The target is a plasmid stabilization protein from Bacteroidota. Its site is a largely helical surface with an adjoining strand, where hydrophobic side chains lie beside a cluster of basic ones. The binder is a 119-residue nanobody (VHH).

Target sequence: MKYQIIWSDFSDQQLNEIFDYYSKKVNKRTATKIIQKILSEVIILEKTPFAGQIENTLTDRKISYRYLVCNSYKIIYSIIENEQLIRIADIFDTRQNPTKIEREK

Starting binder sequence: QVQLQESGGGLVQAGGSLRLSCAASGFTFSSAWIGWYRQAPGKEREFVAWILILDVKIYADSVKGRFTISRDNAKNTVYLQMNSLKPEDTAVYYCAREFLFDDNDETYWGQGTQVTVSS

The predicted pose of the binder on its target:
């Protein structure tokens, strides 16, 4: 059985910001490779939704969050089991202040 | 062999719309990284839009809100819906397939389709 991946508006915005950042800093080819690596990690969740670790900094919320790590990024997601959905909530750069992971998703 | 065939170009008035198509073959389409570039006379070819796996879409700033990329995996076809066209959008539009490997990156190009936007 296969879960479907949906993207929050915030996570879509984060992907575009990552692309814009590396396109200017390095080049478009490098920016695209980074995005593709993130997506390659996300697609694994379709068959293994619980593969990510529990995000301990968000455990006081009503929604249980998990994460995958790709290079310097945490891919924050939640599982909606009764709909067989995975919602990608954030793509967080671990080089930033860790408290920013608490930002609205 | 990777093959890309663009269609749907033409002459259109400013403010008008066009839909470009790119028929693709010779690779696994649903997992492919495919997109559109354009080249105006005397200028470098520039990125327009990408569609990645999981239907993630990335746009150049100059086209955000006006252009929409999509694909039909059953027809192995990528589309570029272009709305609110401006004379600055006049260019040859190319469909491209990127193969990004650690030590061998390749880009396959279609022949291009002309888009001309008159004022």
């Amino acid at each position: 059985m296969k879960y479907q991946i949906i993207w929050s508006d915030f996570s879509d915005q984060q992907l575009n910001e990552i692309f814009d950042y590396y396109s200017k800093k390095v080049n478009k080819r490098t920016a695209t490779k980074i995005i593709q690596k993130i997506l390659s990690e996300v697609i694994i969740l379709e068959k293994t939704p619980f593969a990510g670790q529990i995000e301990n900094t968000l455990t006081d919320r009503k929604i249980s969050y998990r994460y995958l790590v790709c290079n310097s990024y945490k891919i924050i997601y939640s599982i909606i089991e009764n709909e067989q959905l995975i919602r990608i909530a954030d793509i967080f750069d671990t080089r930033q202040n860790p408290t920013k992971i608490e930002r609205e998703k | 062999q990777v093959q890309l065939q663009e269609s749907g170009g033409g002459l259109v008035q400013a403010g008008g719309s066009l839909r470009l198509s790119c028929a693709a073959s010779g690779f696994t389409f649903s997992s492919a990284w495919i997109g559109w570039y354009r080249q105006a006379p005397g200028k470098e070819r520039e990125f327009v839009a990408w569609i990645l796996i999981l239907d993630v879409k990335i746009y150049a700033d100059s086209v955000k809100g006006r252009f929409t990329i999509s694909r039909d995996n059953a027809k192995n076809t990528v589309y570029l819906q272009m709305n609110s066209l401006k004379p600055e959008d006049t260019a040859v539009y190319y469909c491209a397939r990127e193969f990004l490997f650690d030590d061998n990156d390749e880009t396959y190009w279609g022949q291009g389709t002309q888009v001309t936007v008159s004022s």

Residues are numbered sequentially along each chain, without an antibody numbering scheme. Initially, the binder's CDR2 covers target Trp7, Leu15, Phe19, Leu39, Val42 and Ile43, while CDR3 meets target Arg29, Thr32 and Lys33. Each variant is compared with its parent sequence, the best design so far. All structures, and all gains, losses and unchanged outcomes, are computed rather than measured.

## Variant 1

The predicted effect of I53V/L54I on binding is sharply downward. In the parent's CDR2, Ile53 rests on target Leu39, and Leu54 on target Trp7, Val42 and Ile43. The variant cannot be placed reliably. Both replacements are hydrophobic, suggesting that length or branching matters at one or both positions.

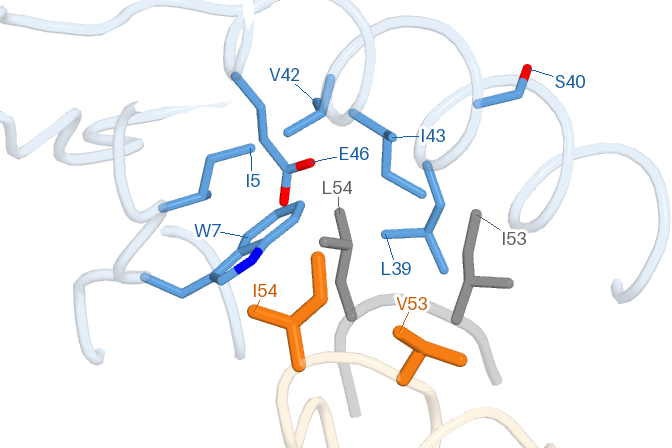
I53V and L54I near target Trp7, Leu39, Val42 and Ile43, with old side chains gray, new ones orange and target residues blue. Throughout, dashed lines are the polar contacts of just the one model drawn; some don't hold up in repeat predictions, and the text doesn't count them.

## Variant 2

K57R/L100R/D105S: essentially no change in predicted binding. The binder loses the contacts of Leu100 with target Thr32 and Lys33, and the salt bridge from Asp105 to target Arg29. None of the new residues engages steadily. The pose shifts, bringing binder Trp50 against target Arg29 and Thr32, which may compensate. The parent sequence is kept.

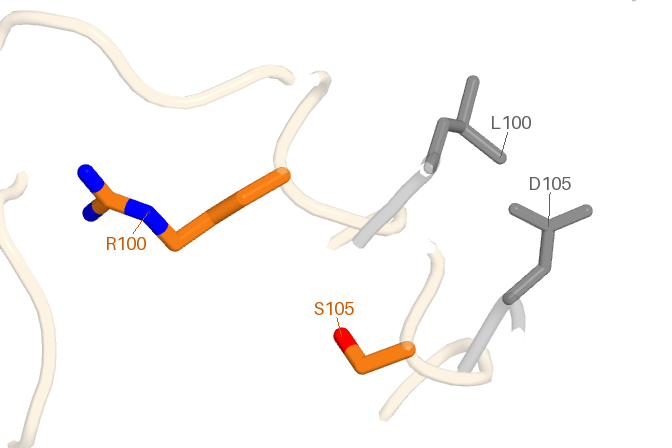
L100R and D105S, with the old binder superimposed on the new pose.

## Variant 3

The I53T/L54T/L100Y variant is predicted to be a much worse binder than the parent sequence, and no dependable pose emerges. The threonines would put hydroxyls against nonpolar target Trp7, Leu39 and Ile43, a plausible penalty, although the CDR3 mutation may also contribute.

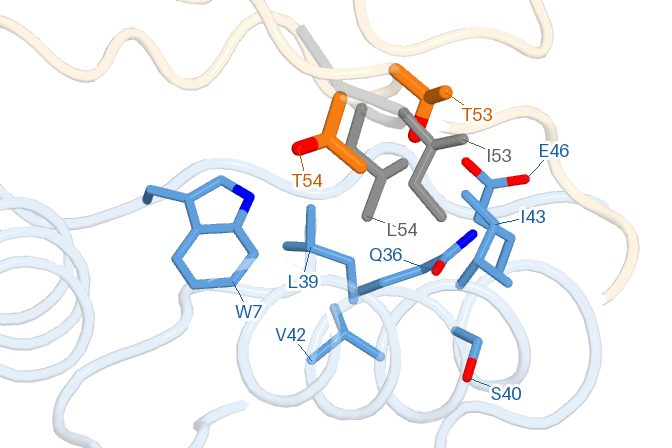
I53T and L54T near target Trp7, Leu39, Val42 and Ile43.

## Variant 4

With L52F/V56G, predicted binding moves steeply downward. Binder Leu52 and Val56 both contact target Leu39 in the parent, and Val56 also reaches target Trp7 and Leu15. The variant's placement is uncertain. Glycine removes a side chain and may loosen CDR2, but the two mutations are not tested separately.

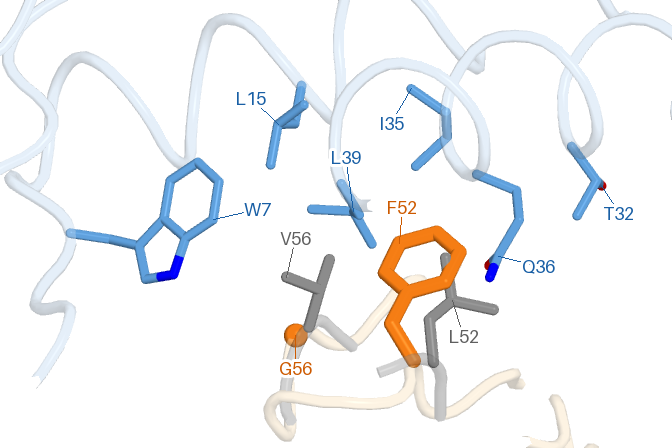
L52F and V56G overlaid on the parent pose, near target Trp7, Leu15 and Leu39.

## Variant 5

W33T/I58G/L100E: a worse binder, by prediction. The mutations replace the binder side chains covering target Thr32, Phe19 and Lys33, and the complex cannot be modelled with confidence. Loss of nonpolar surface across the CDRs is a likely cause.

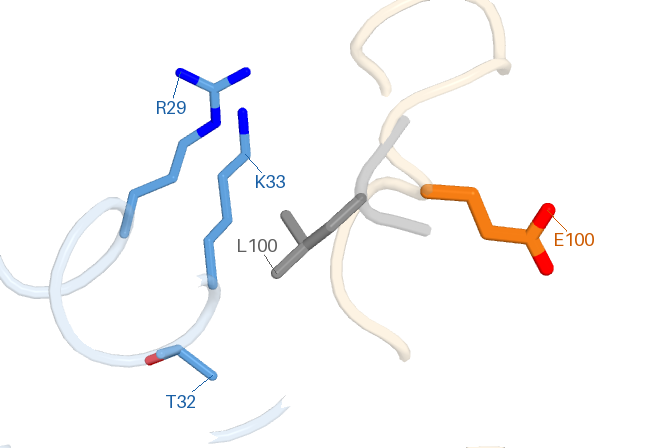
L100E overlaid on the parent pose, near target Arg29, Thr32 and Lys33.

## Variant 6

The W33I/L52F variant is predicted to be a far better binder and becomes the parent sequence. Whereas binder Leu52 meets only target Leu39, Phe52 spans target Thr32, Ile35 and Leu39. In CDR1, position 33 trades target Thr32 for Gln36. The smaller isoleucine may make room for the ring. Variant 4 also carries Phe52, so any benefit appears to depend on its neighbours.

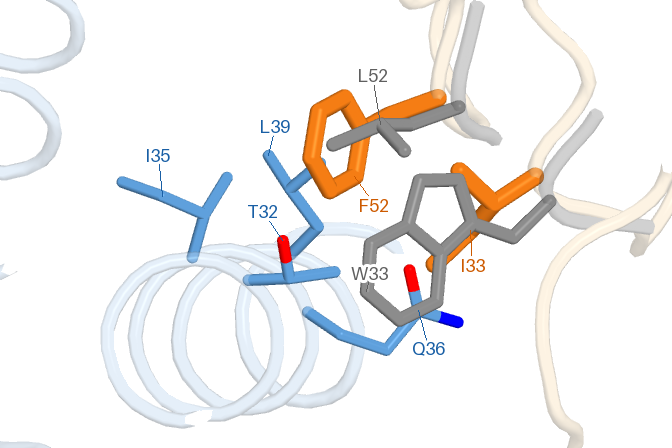
W33I and L52F near target Thr32, Ile35, Gln36 and Leu39.

## Variant 7

For V56Y/D105E, the direction of predicted binding is downward. Binder Tyr56 gains target Ile35 and hydrogen bonding to target Asn16, but binder positions 54 and 56 both lose target Trp7. The bulky ring may displace CDR2 from the strand. Binder Glu105 gives up only a marginal contact with target Arg29.

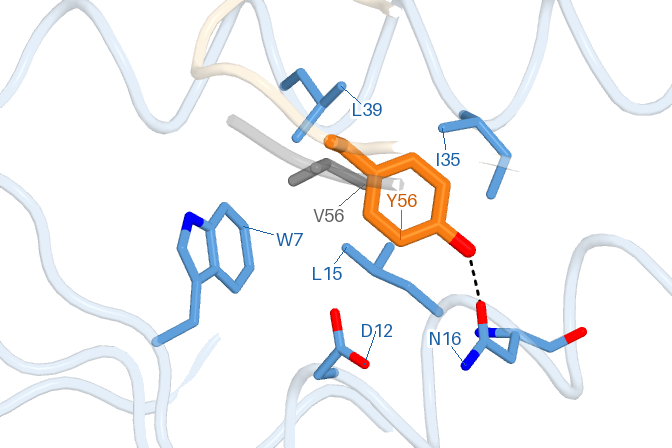
V56Y near target Trp7, Leu15, Asn16, Ile35 and Leu39.

## Variant 8

F101S/E106R: no appreciable change in computed binding. Binder Phe101's packing against target Gln36 disappears, and Arg106 only grazes target Arg29. The CDR3 ring seems dispensable, but neither mutation is carried forward.

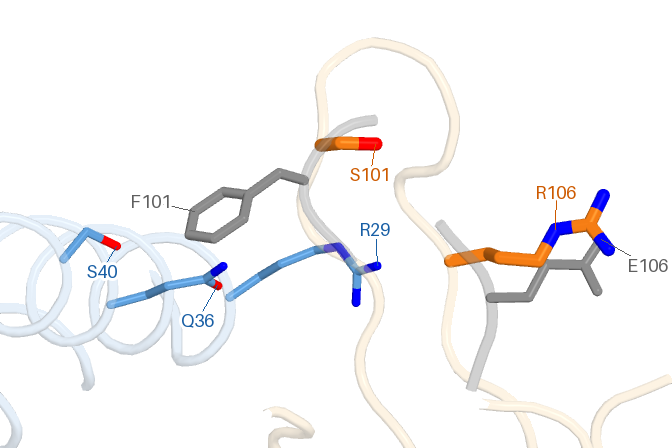
F101S and E106R near target Arg29, Gln36 and Ser40.

## Variant 9

The F52Y/L54Y variant is expected to bind much less well than the parent sequence. Binder Leu54 ordinarily sits among target Ile5, Trp7, Val42 and Ile43, with a backbone hydrogen bond to Trp7. The variant has no trustworthy pose. Tyrosine may crowd this pocket, or its hydroxyl may suit the site of binder Phe52 poorly.

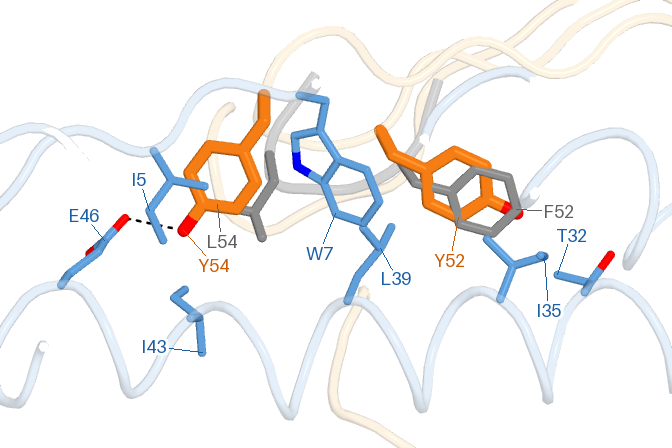
F52Y and L54Y near target Ile5, Trp7, Ile35, Leu39 and Ile43.

## Variant 10

F52M/F99Q shifts predicted binding downward. Binder Met52 keeps target Ile35 and Leu39 but exchanges Thr32 for Gln36, while position 99 loses a faint contact with target Arg29. A flexible chain may fill this helical surface less well than a rigid ring.

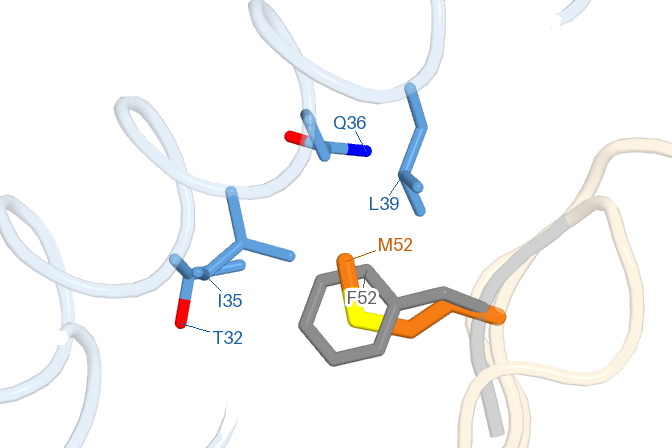
F52M near target Thr32, Ile35, Gln36 and Leu39.

## Variant 11

I53Y/F99L: a worse binder in the model. Binder Tyr53 retains target Leu39, adds Ile43 and hydrogen-bonds to the target backbone at Gln36 and Ser40. However, binder Leu54 loses target Ile5, and Leu99 makes no lasting contact. The new bonds may not repay desolvation and altered packing.

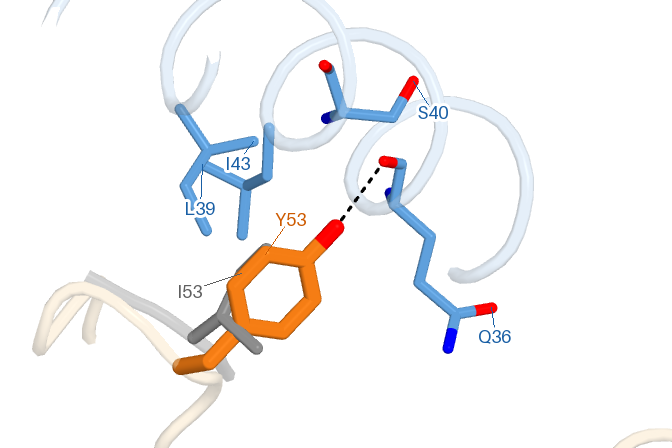
I53Y near target Gln36, Leu39, Ser40 and Ile43.

## Variant 12

The F52R/F99N/F101N variant is predicted to be far weaker than the parent sequence, and its binding geometry is unresolved. Binder Arg52 would bring a charge against target Ile35 and Leu39. This probably costs more than losing the CDR3 rings near target Arg29 and Gln36.

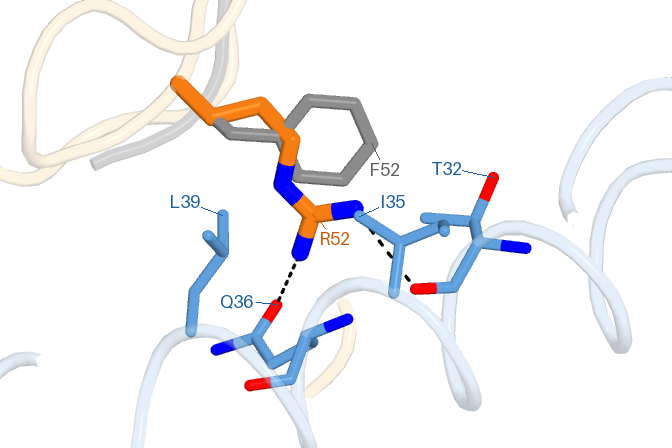
F52R near target Thr32, Ile35, Gln36 and Leu39.

## Variant 13

With L54G/K57R, computed binding goes down. Binder Gly54 vacates the pocket beside target Trp7, loses the backbone hydrogen bond and merely brushes target Ile43. Binder Val56 also loses target Leu15. Arg57 has the same faint contact with target Asn16 as the lysine it replaces, so the missing leucine is the likelier cause.

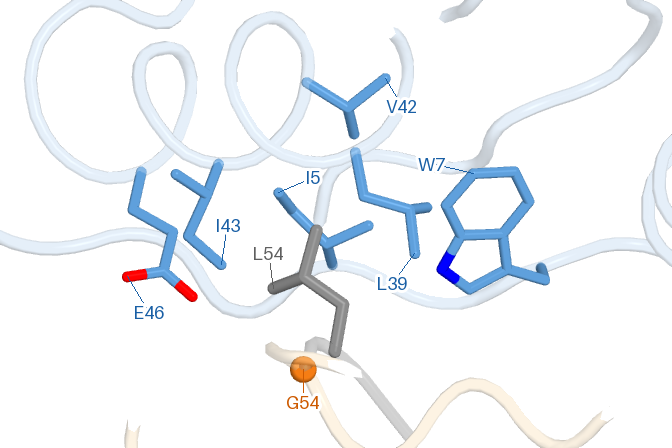
L54G near target Ile5, Trp7, Val42 and Ile43.

## Variant 14

F99D/N104D: a better predicted binder, and the new parent sequence. Neither aspartate contacts the target steadily, so direct contacts do not explain the gain. Elsewhere, binder Trp50 gains a hydrogen bond to target Thr32, and binder Ile53 reaches target Ile43. A more acidic CDR3 may also complement target Arg29 and Lys33 at a distance.

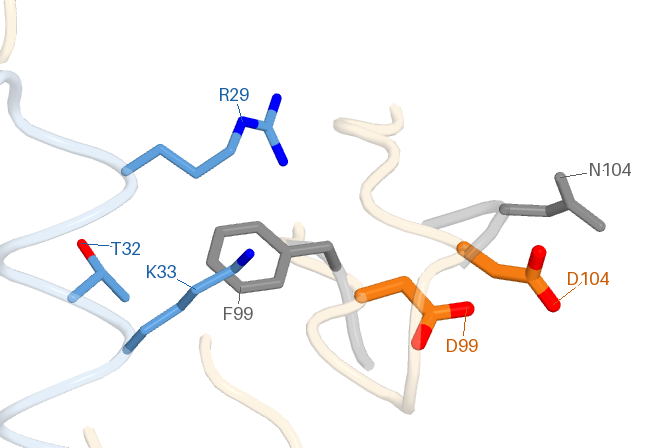
F99D and N104D near target Arg29, Thr32 and Lys33.

## Variant 15

The I58M/F101S/D105Q variant is predicted to bind better than the parent sequence and replaces it. Binder Met58 keeps isoleucine's contacts with target Asn16 and Phe19 and extends to Leu15 and Ile35. In CDR3, Ser101 makes no stable contact and Gln105 forfeits a salt bridge to target Lys33, while binder Asp99 and Leu100 engage target Arg29. Methionine's reach plausibly helps, although its effect is not isolated.

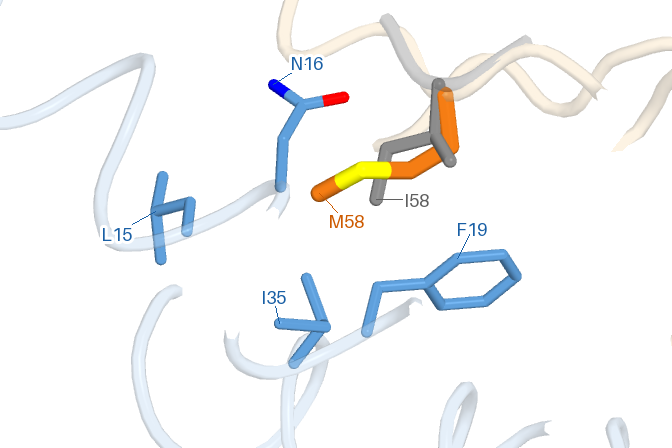
I58M near target Leu15, Asn16, Phe19 and Ile35.

## Variant 16

The predicted effect of I33L/F52N is strongly downward. Binder Asn52 replaces broad packing on target Thr32, Ile35, Gln36 and Leu39 with a hydrogen bond to Gln36. Binder Leu33 loses target Thr32, and binder Ile53 and Leu54 also shed contacts. A polar bond apparently cannot replace this packing.

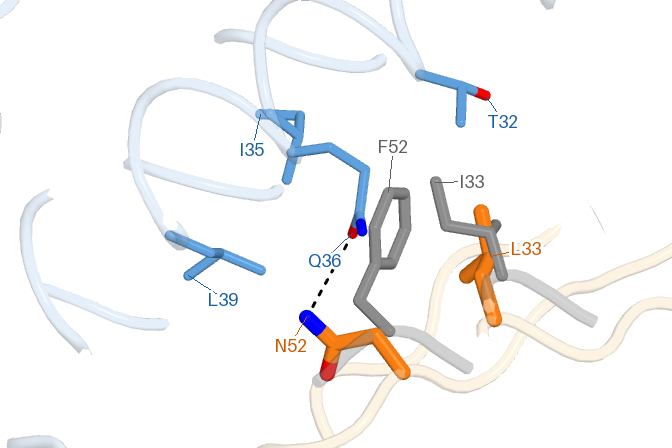
I33L and F52N near target Thr32, Ile35, Gln36 and Leu39.

## Variant 17

F52Y/D103L: a much worse binder, as computed. Binder Tyr52 keeps most of the ring's packing and hydrogen-bonds to target Thr32, while binder Trp50 loses its own bond to that residue. In CDR3, Leu103 removes a salt bridge to target Lys33. Either disturbance could account for the decline.

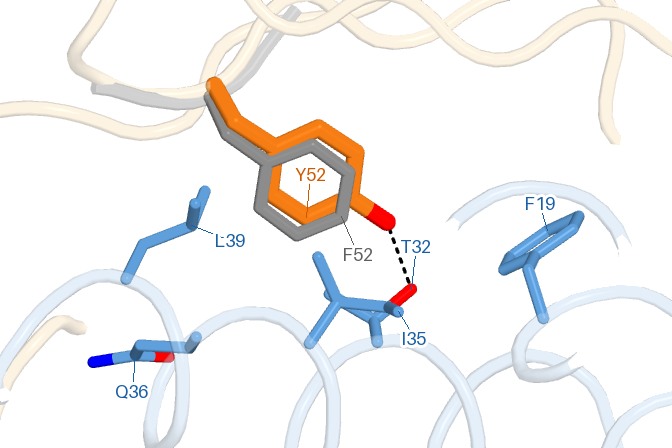
F52Y near target Phe19, Thr32, Ile35 and Leu39.

## Variant 18

The W50I/F52R variant is expected to bind far less well than the parent sequence, and it yields no reliable complex. Isoleucine cannot reproduce binder Trp50's hydrogen bond to target Thr32 and offers less surface to target Phe19. Binder Arg52 probably again places a charge in nonpolar surroundings.

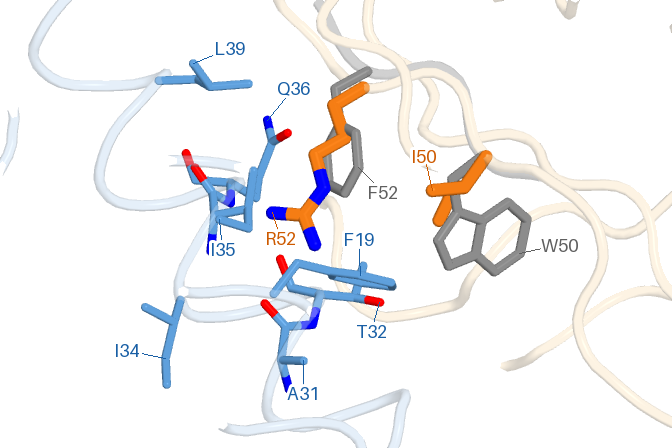
W50I and F52R overlaid on the parent pose, near target Phe19, Thr32, Ile35 and Leu39.

## Final design and target preferences

Variant 15 is the best design, carrying W33I/L52F/I58M/F99D/F101S/N104D/D105Q. Its interface is confidently modelled, and it is predicted to bind far better than the starting sequence.

Final binder sequence: QVQLQESGGGLVQAGGSLRLSCAASGFTFSSAIIGWYRQAPGKEREFVAWIFILDVKMYADSVKGRFTISRDNAKNTVYLQMNSLKPEDTAVYYCAREDLSDDDQETYWGQGTQVTVSS

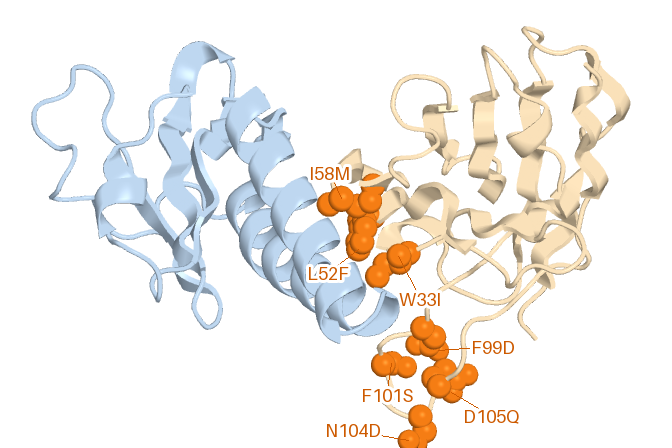
The final complex, with the target pale blue, the binder pale orange and side chains that differ from the start as orange spheres.

The predictions favor a hydrophobic CDR2 as the core of the interface, although mutations were always combined and individual roles are inferred. Binder Phe52, paired with the compact Ile33, covers the target helix from Thr32 to Leu39. Aliphatic binder residues Ile53, Leu54 and Val56 fit the patch around target Trp7, Leu39 and Ile43. Binder Phe47, Trp50 and Met58 gather around target Phe19, with methionine also reaching target Leu15 and Ile35.

In CDR3, the predictions favor acidic residues facing the basic patch, with binder Glu98 and Asp103 bridging to target Arg29 and Lys33, respectively, while binder positions 101 and 105 appear tolerant. They disfavor variants with polar, charged or flexible replacements for binder Phe52, even tyrosine, and those with smaller, differently branched or bulky aromatic side chains among positions 53, 54 and 56. Added hydrogen bonds are not expected to help when they come at the expense of this packing.